# Side-chain substitutions in a minibinder for a PadR family regulator

A lysine stood out among the largely hydrophobic side chains of the target site, offering a charged hydrogen-bond donor beside a stretch of nonpolar helical surface. The target was a bacterial DNA-binding transcriptional regulator of the PadR family, and the sequence used may represent one domain of it.

Target sequence: MPKAKPMTVHGTVEEHSKLFRDLLLGFVKIHVLHHASLGAVYGVGIAAELETHGYKLSPGTLYPLLHNLEASSLLVREDRIVEGKVRKYYYITPLGQQVLDEARGKLVELVDEVLDNKTRSKTGSKAVAGRKRNA

Starting minibinder, 82 residues: SEEEKLERMEKEKAKAFAELEKEAAKVVKKRKKEVLRKAKEKGLSKPKTAQKLLLLQFELAMQFLIDLRERMEKVEEKFAKQ

All structures were computed, and every statement about binding rested on a prediction for the interface, with nothing measured.

The binder's second helix made most of the starting contacts. Its Gln57 hydrogen-bonded to that lysine, target Lys29, while its nonpolar side chains lay against target residues including Phe27, Ile30, Val99 and Leu110. A script chose the substitutions, all in the binder, and built each candidate from the best design so far, against which it was then judged.

## 1. Pro47 to Val and Gln57 to Arg

Binder Pro47 grazed target Ser72, while binder Gln57 lay against target Gly26 and hydrogen-bonded to Lys29 and the Asp22 backbone. By the model, the candidate was far less likely to bind, and it was dropped. No reliable pose emerged. Arginine may have disrupted the hydrogen bonds and brought a positive charge close to target Lys29, but its effect could not be separated from that of the valine.

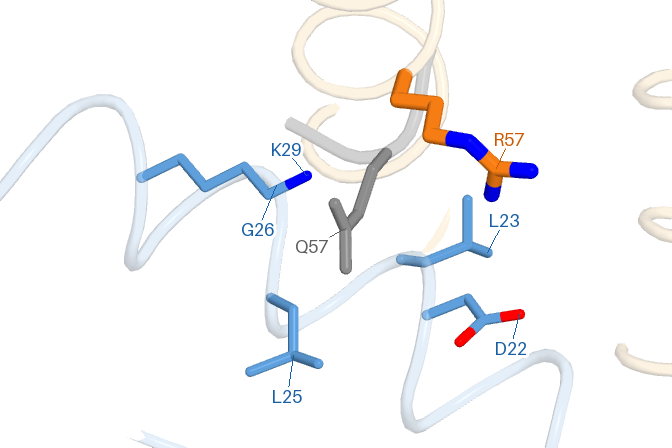
Binder Gln57 to Arg, with the old side chain in gray, the new one in orange, and target residues including Asp22, Gly26 and Lys29 in blue. Here and below, any dashes link polar atoms that lie close in one sampled model; the text follows the consensus of the predictions, so the two can differ.

## 2. Leu54 to Tyr

Leu54, in the binder's second helix, rested against target Lys29 and Ile30. Tyrosine made binding less likely in the model, so leucine stayed. The complex could not be placed with confidence, but a large ring with a polar tip plausibly fitted poorly in a space suited to an aliphatic side chain.

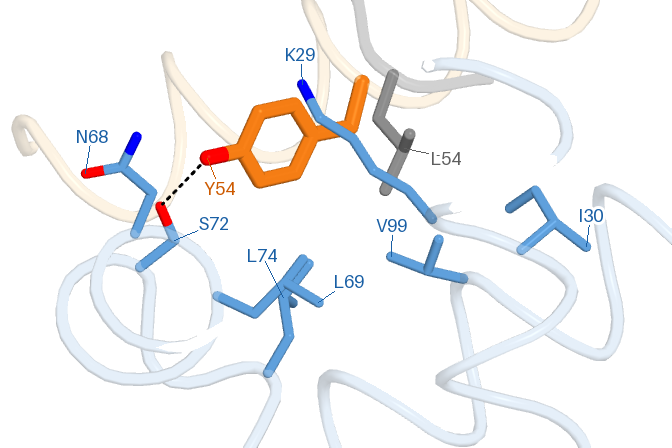
Binder Leu54 to Tyr, shown with target Lys29, Ile30, Leu69 and Val99.

## 3. Glu10 to Gln and Leu54 to Phe

Glu10, in the binder's first helix, only brushed target Met7, whereas binder Leu54 contacted target Lys29 and Ile30. The model judged this candidate less likely to bind, and it was discarded. Its pose was uncertain. Phenylalanine lacks tyrosine's hydroxyl, so ring size or shape was the likelier shared problem at position 54, although Gln10 may have contributed.

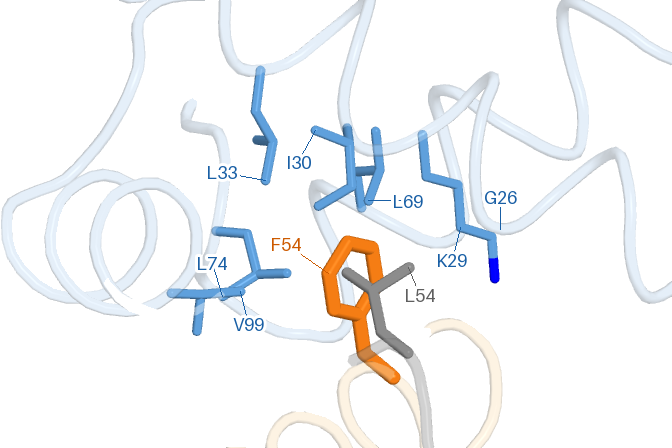
Binder Leu54 to Phe, shown with target Lys29, Ile30, Leu33 and Leu69.

## 4. Val28 to Leu and Phe58 to Tyr

Binder Val28 met target Leu19 from the first helix, and binder Phe58 sat among target Gly26, Phe27, Ile30, Ala103 and Leu107. The pair lowered the modelled likelihood of binding and was not kept.

Binder Leu28 barely reached target Leu19, and binder Tyr58 lost target Gly26 and Leu107, although binder Pro47 gained packing against target Ser72 and Ser73. Burying a hydroxyl in a nonpolar pocket may have been costly, but either substitution could have been responsible.

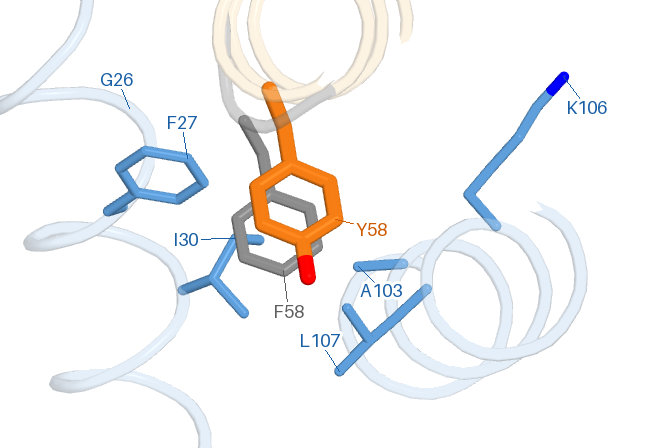
Binder Phe58 to Tyr, shown with target Phe27, Ile30, Ala103 and Leu107.

## 5. Gln51 to Ile and Gln57 to Ser

Binder Gln51 lay against target Leu74, Leu95 and Val99, while binder Gln57 bridged target Asp22 and Lys29. This candidate was less likely to bind, by the model, and was set aside. It had no dependable pose. Serine was probably too short to span the same hydrogen bonds, and the branched isoleucine may also have fitted poorly.

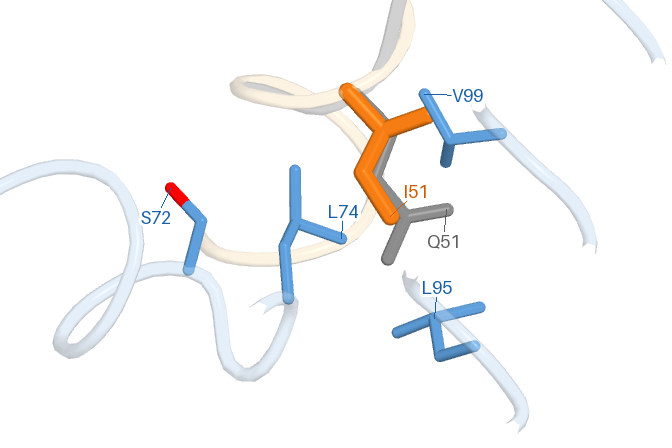
Binder Gln51 to Ile, shown with target Ser72, Leu74, Leu95 and Val99.

## 6. Ala14 to His and Leu55 to Phe

Binder Ala14 had no consistent target contact, while binder Leu55 leaned on target Val99, Glu102 and Ala103. Binding became far less likely in the model, and both substitutions were rejected. No trustworthy structure was available. Crowding of the target helix by phenylalanine was a reasonable inference, though histidine could have disturbed the binder's own fold.

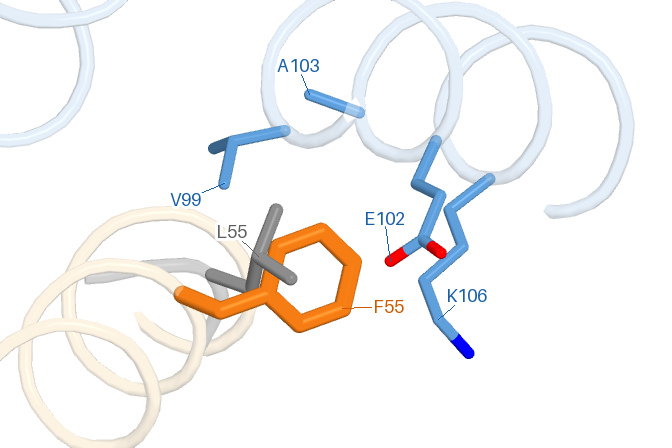
Binder Leu55 to Phe, shown with target Val99, Glu102, Ala103 and Lys106.

## 7. Gln57 to Leu and Met62 to Trp

Binder Gln57 supplied hydrogen bonds to target Asp22 and Lys29, and binder Met62 nestled among target Phe27, Lys106, Leu107 and Leu110. The model rated the candidate far less likely to bind, leaving the starting design in place. The binding geometry was unresolved. A leucine side chain cannot form hydrogen bonds, and tryptophan is bulkier and stiffer than methionine, so either might explain the loss.

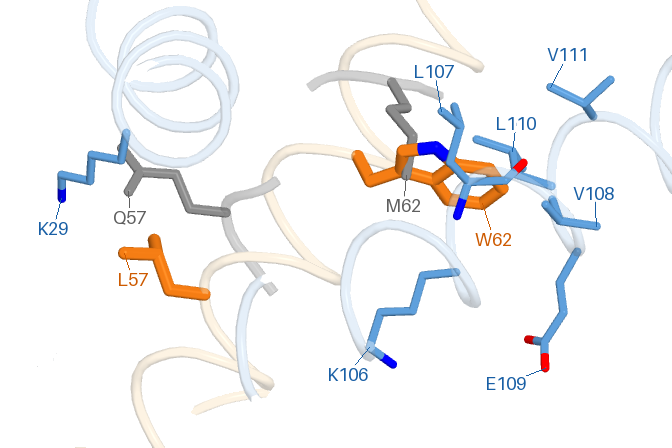
Binder Met62 to Trp and Gln57 to Leu, overlaid on the earlier design's pose with target Lys29, Lys106, Leu107 and Leu110.

## 8. Pro47 to Val and Gln57 to Met

Binder Pro47 made marginal contact with target Ser72, and binder Gln57 linked target Lys29 to the Asp22 backbone. With both replaced, the design was far less likely to bind, by the model, and was not retained. No convincing pose was found. Methionine approximates glutamine's length but lacks its amide, suggesting that the polar group mattered. However, Val47 was also present in candidate 1 and could have harmed both.

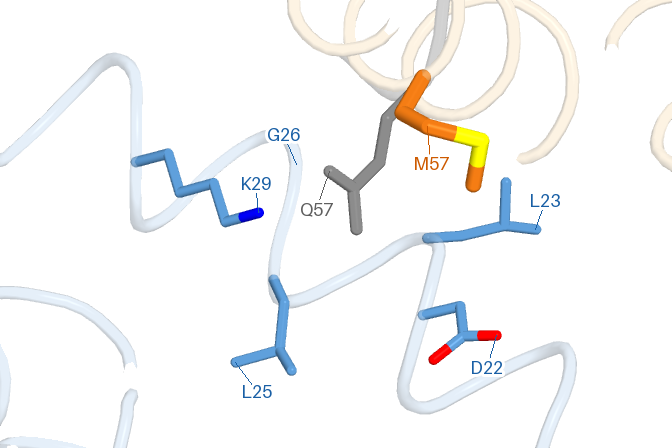
Binder Gln57 to Met, shown with target Asp22, Gly26 and Lys29.

## 9. Glu21 to Ser and Phe58 to Glu

Binder Glu21 skimmed target His16, Ser17, Leu19 and Phe20, while binder Phe58 filled the pocket around target Phe27, Ile30 and Leu107. The modelled likelihood of binding fell sharply, and the candidate was dropped. Its pose was unreliable. Exchanging an aromatic ring for a carboxylate in nonpolar surroundings was a probable cause, although it was not tested alone.

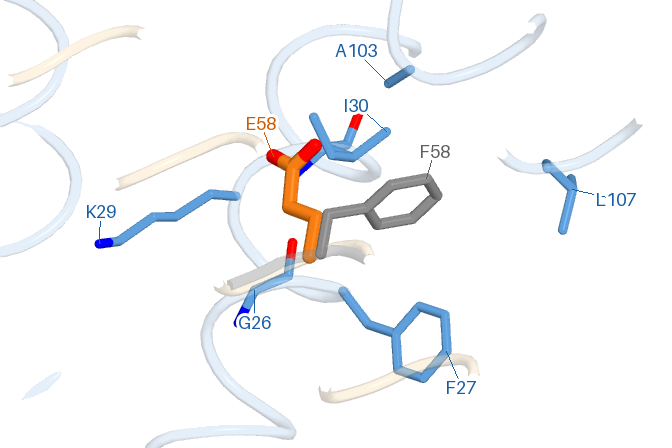
Binder Phe58 to Glu, overlaid on the earlier design's pose with target Phe27, Ile30, Ala103 and Leu107.

## 10. Met62 to Arg

Binder Met62 contacted target Phe27, Lys106, Leu107 and Leu110. Arginine left the design less likely to bind, according to the model, and methionine was retained. The new contacts could not be assigned, but a positive charge presumably suited neither the hydrophobic patch nor the neighbouring target Lys106.

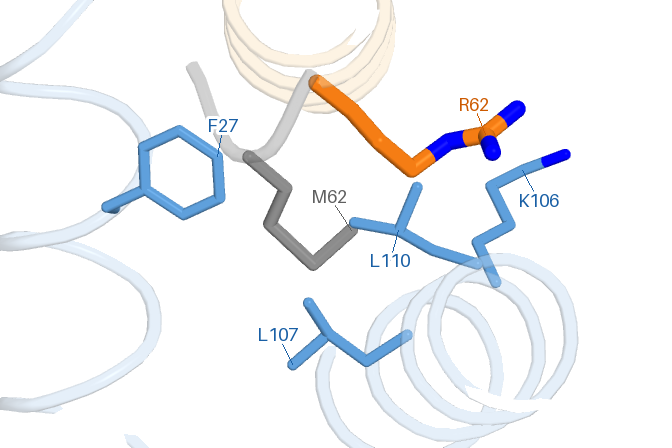
Binder Met62 to Arg, shown with target Phe27, Lys106, Leu107 and Leu110.

## 11. Phe64 to Leu

Phe64, farther along the binder's second helix, covered target Phe20 and Leu23. The candidate was about as likely to bind as the best design so far, by the model, and was not adopted.

Binder Leu64 kept only target Phe20. Binder Val28 and Gln57 picked up target Leu23, while binder Phe58 lost target Gly26. This redistribution may have compensated for the smaller side chain.

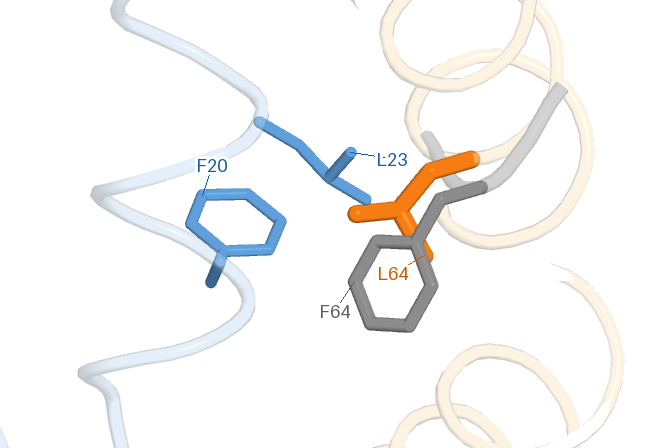
Binder Phe64 to Leu, shown with target Phe20 and Leu23.

## 12. Ala50 to Gly

Ala50, early in the binder's second helix, scarcely reached target Ser72. Glycine left the modelled likelihood of binding essentially unchanged and was not carried forward.

The faint contact persisted as the pose shifted. Binder Glu21 and Pro47 gained target Leu19 and Ser73, respectively, while binder Gln51 and Phe58 lost target Leu74 and Gly26. The gains and losses may have cancelled.

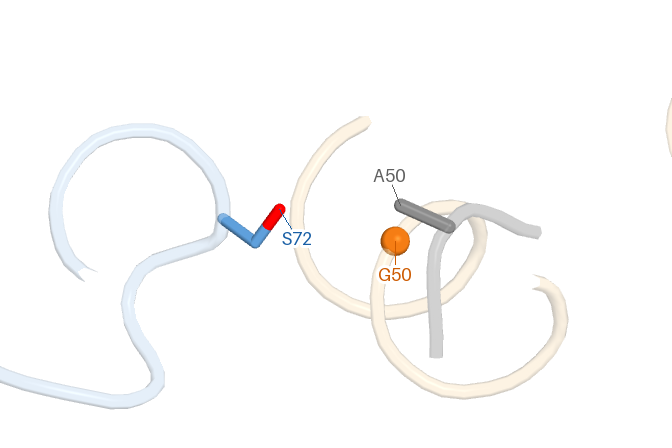
Binder Ala50 to Gly, shown with target Ser72.

## 13. Ala50 to Tyr

The methyl group of binder Ala50 offered only a glancing contact with target Ser72. With tyrosine there, the candidate was more likely to bind, by the model, and became the best design so far.

Binder Tyr50 hydrogen-bonded to target Lys29 and lay against target Asn68, Leu69 and Ser72. Binder Glu21, Pro47 and Leu65 also gained packing with target Leu19, Ser72 and Phe20, respectively. The ring probably helped by covering surface beyond alanine's reach while giving the lysine another polar partner.

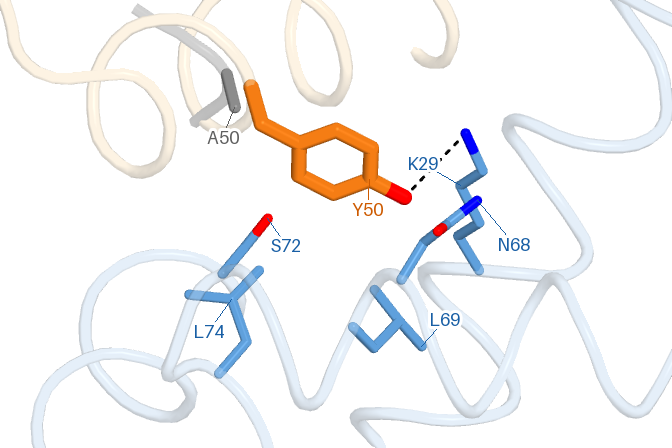
Binder Ala50 to Tyr, shown with target Lys29, Asn68, Leu69 and Ser72.

## 14. Lys13 to Ile and Leu55 to Tyr

In the Tyr50 design, binder Lys13 brushed target Met7, and binder Leu55 lay along target Val99, Glu102 and Ala103. The model found the candidate far less likely to bind, so neither substitution survived. No credible pose resulted. Together with candidate 6, this suggested that position 55 had little room for an aromatic ring, although both tests included a second substitution.

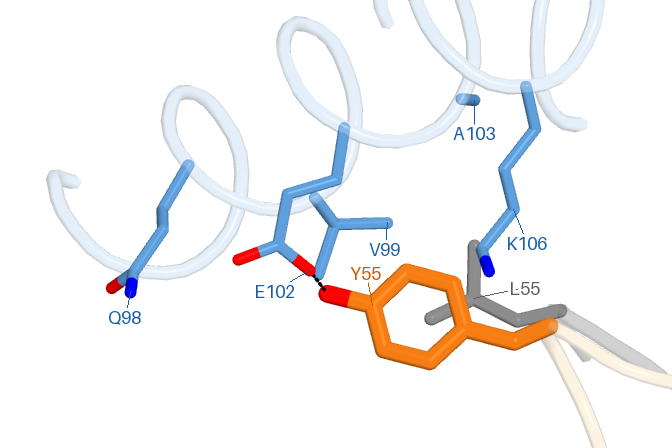
Binder Leu55 to Tyr, shown with target Val99, Glu102, Ala103 and Lys106.

## 15. Lys33 to Ala and Ala61 to Gly

Lys33, in the binder's first helix, made no lasting target contact, while binder Ala61 sat against target Leu23 and Phe27. Binding was more likely in the model, and both substitutions joined Tyr50 in the best design so far.

Binder Ala33 remained off the interface, and binder Gly61 only grazed alanine's former partners. Binder Ala25 and Leu65 lost target Leu19 and Phe20, respectively. These contacts did not explain the gain, and neither substitution could be credited alone.

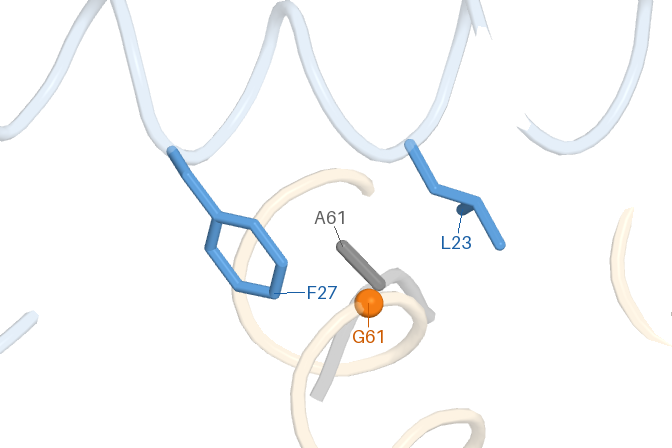
Binder Ala61 to Gly, shown with target Leu23 and Phe27.

## 16. Pro47 to Trp

Binder Pro47 now rested on target Ser72. Tryptophan made the design less likely to bind, by the model, and proline stayed.

Binder Trp47 reached target Ala71 and Ser72, but binder Tyr50 lost its hydrogen bond to target Lys29 and its contact with target Asn68. The bulky indole may have gained peripheral contact at the expense of a more useful interaction.

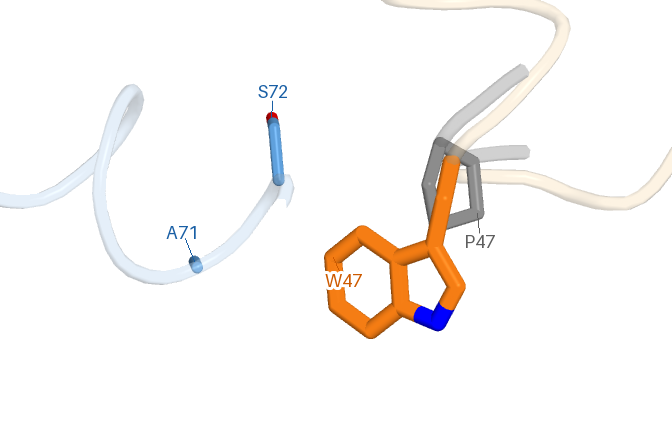
Binder Pro47 to Trp, shown with target Ala71 and Ser72.

## 17. Gln51 to Ser and Ile66 to Met

Binder Gln51 hydrogen-bonded to the backbone of target Ser72 and contacted target Leu74, Leu95 and Val99, while binder Ile66 met target Leu110 and Val114. The model rated this candidate more likely to bind, and it became the best design so far.

Binder Ser51 only skimmed the nonpolar patch, and binder Met66 kept isoleucine's partners. Binder Pro47 and Leu54 gained target Ser73 and Val99, respectively, while binder Tyr50 lost target Asn68. The smaller serine may have let the helix settle, or the flexible methionine may have fitted better, but the two were not tested separately.

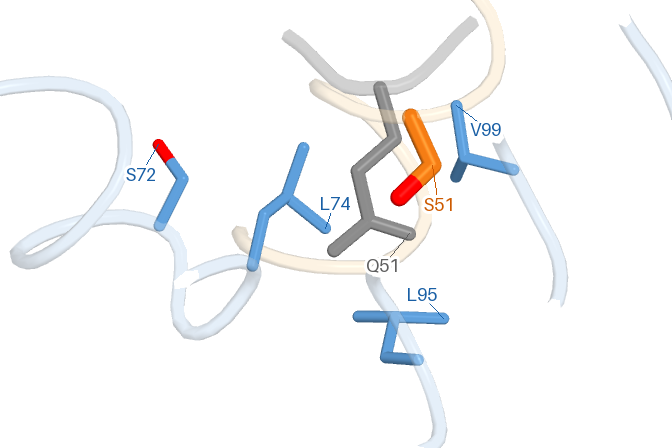
Binder Gln51 to Ser, shown with target Ser72, Leu74, Leu95 and Val99.

## 18. Leu20 to Phe and Leu68 to Ala

Binder Leu20 had no stable target contact, and binder Leu68 lightly touched target Met7. By the model, the likelihood of binding hardly moved, and the pair was not kept. Neither new residue steadily engaged the target, and binder Glu21 lost its packing against target Leu19. Both substituted positions appeared peripheral to the interface.

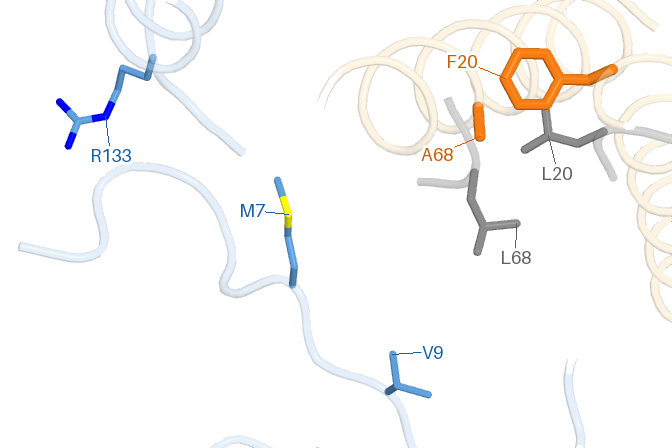
Binder Leu68 to Ala and Leu20 to Phe, shown with target Met7, Val9 and Arg133.

## 19. Leu68 to Ser

Leu68, in the binder's second helix, lay just within reach of target Met7. The serine candidate was about equally likely to bind in the model, so leucine remained. Binder Ser68 made no persistent target contact, suggesting, as alanine had, that the original contact contributed little.

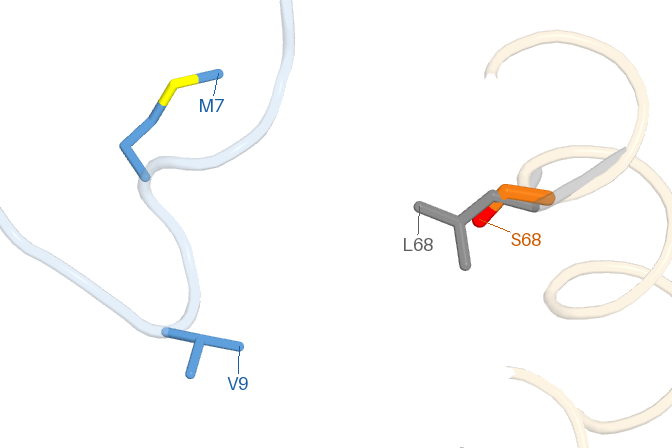
Binder Leu68 to Ser, shown with target Met7 and Val9.

## The final design and the target's preferences

Candidate 17 was the overall best and, by the model, was far more likely to bind than the starting design. It carried Lys33 to Ala, Ala50 to Tyr, Gln51 to Ser, Ala61 to Gly and Ile66 to Met.

Final sequence: SEEEKLERMEKEKAKAFAELEKEAAKVVKKRKAEVLRKAKEKGLSKPKTYSKLLLLQFELGMQFLMDLRERMEKVEEKFAKQ

Its confidently predicted interface also included a hydrogen bond from binder Glu21 to target Ser17 and a salt bridge from binder Glu59 to target Lys106.

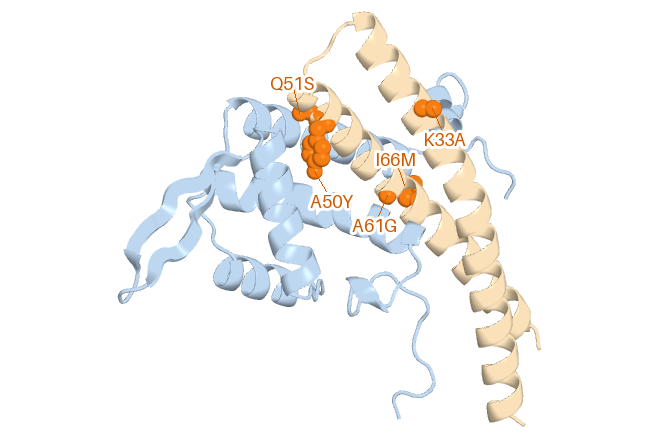
The final complex, with the target in pale blue, the binder in pale orange, and side chains that differ from the start as orange spheres.

The predictions favored a binder helix with a closely fitted nonpolar face. Binder Phe58 and Met62 occupied the surface around target Phe27 and Leu107, flanked on one side by the binder's aliphatic Leu54 and Leu55 and on the other by its Phe64, Leu65 and Met66. Position 64 accepted leucine, and position 68 tolerated small residues. From the first helix, binder Phe17 covered target Met7 and Phe20.

Around target Lys29, the predictions favored neutral hydrogen-bonding partners: binder Gln57, which also reached the target Asp22 backbone, and binder Tyr50, the only substitution to bring a gain when tested alone. Small residues at binder positions 51 and 61 appeared in improved designs, though each arrived with a second substitution.

The predictions argued most directly against tyrosine at binder position 54, arginine at 62 and tryptophan at 47. With the lesser certainty of paired substitutions, they also favored avoiding phenylalanine at 54, aromatic rings at 55, polar or charged groups at 58, tryptophan at 62 and loss of the glutamine at 57.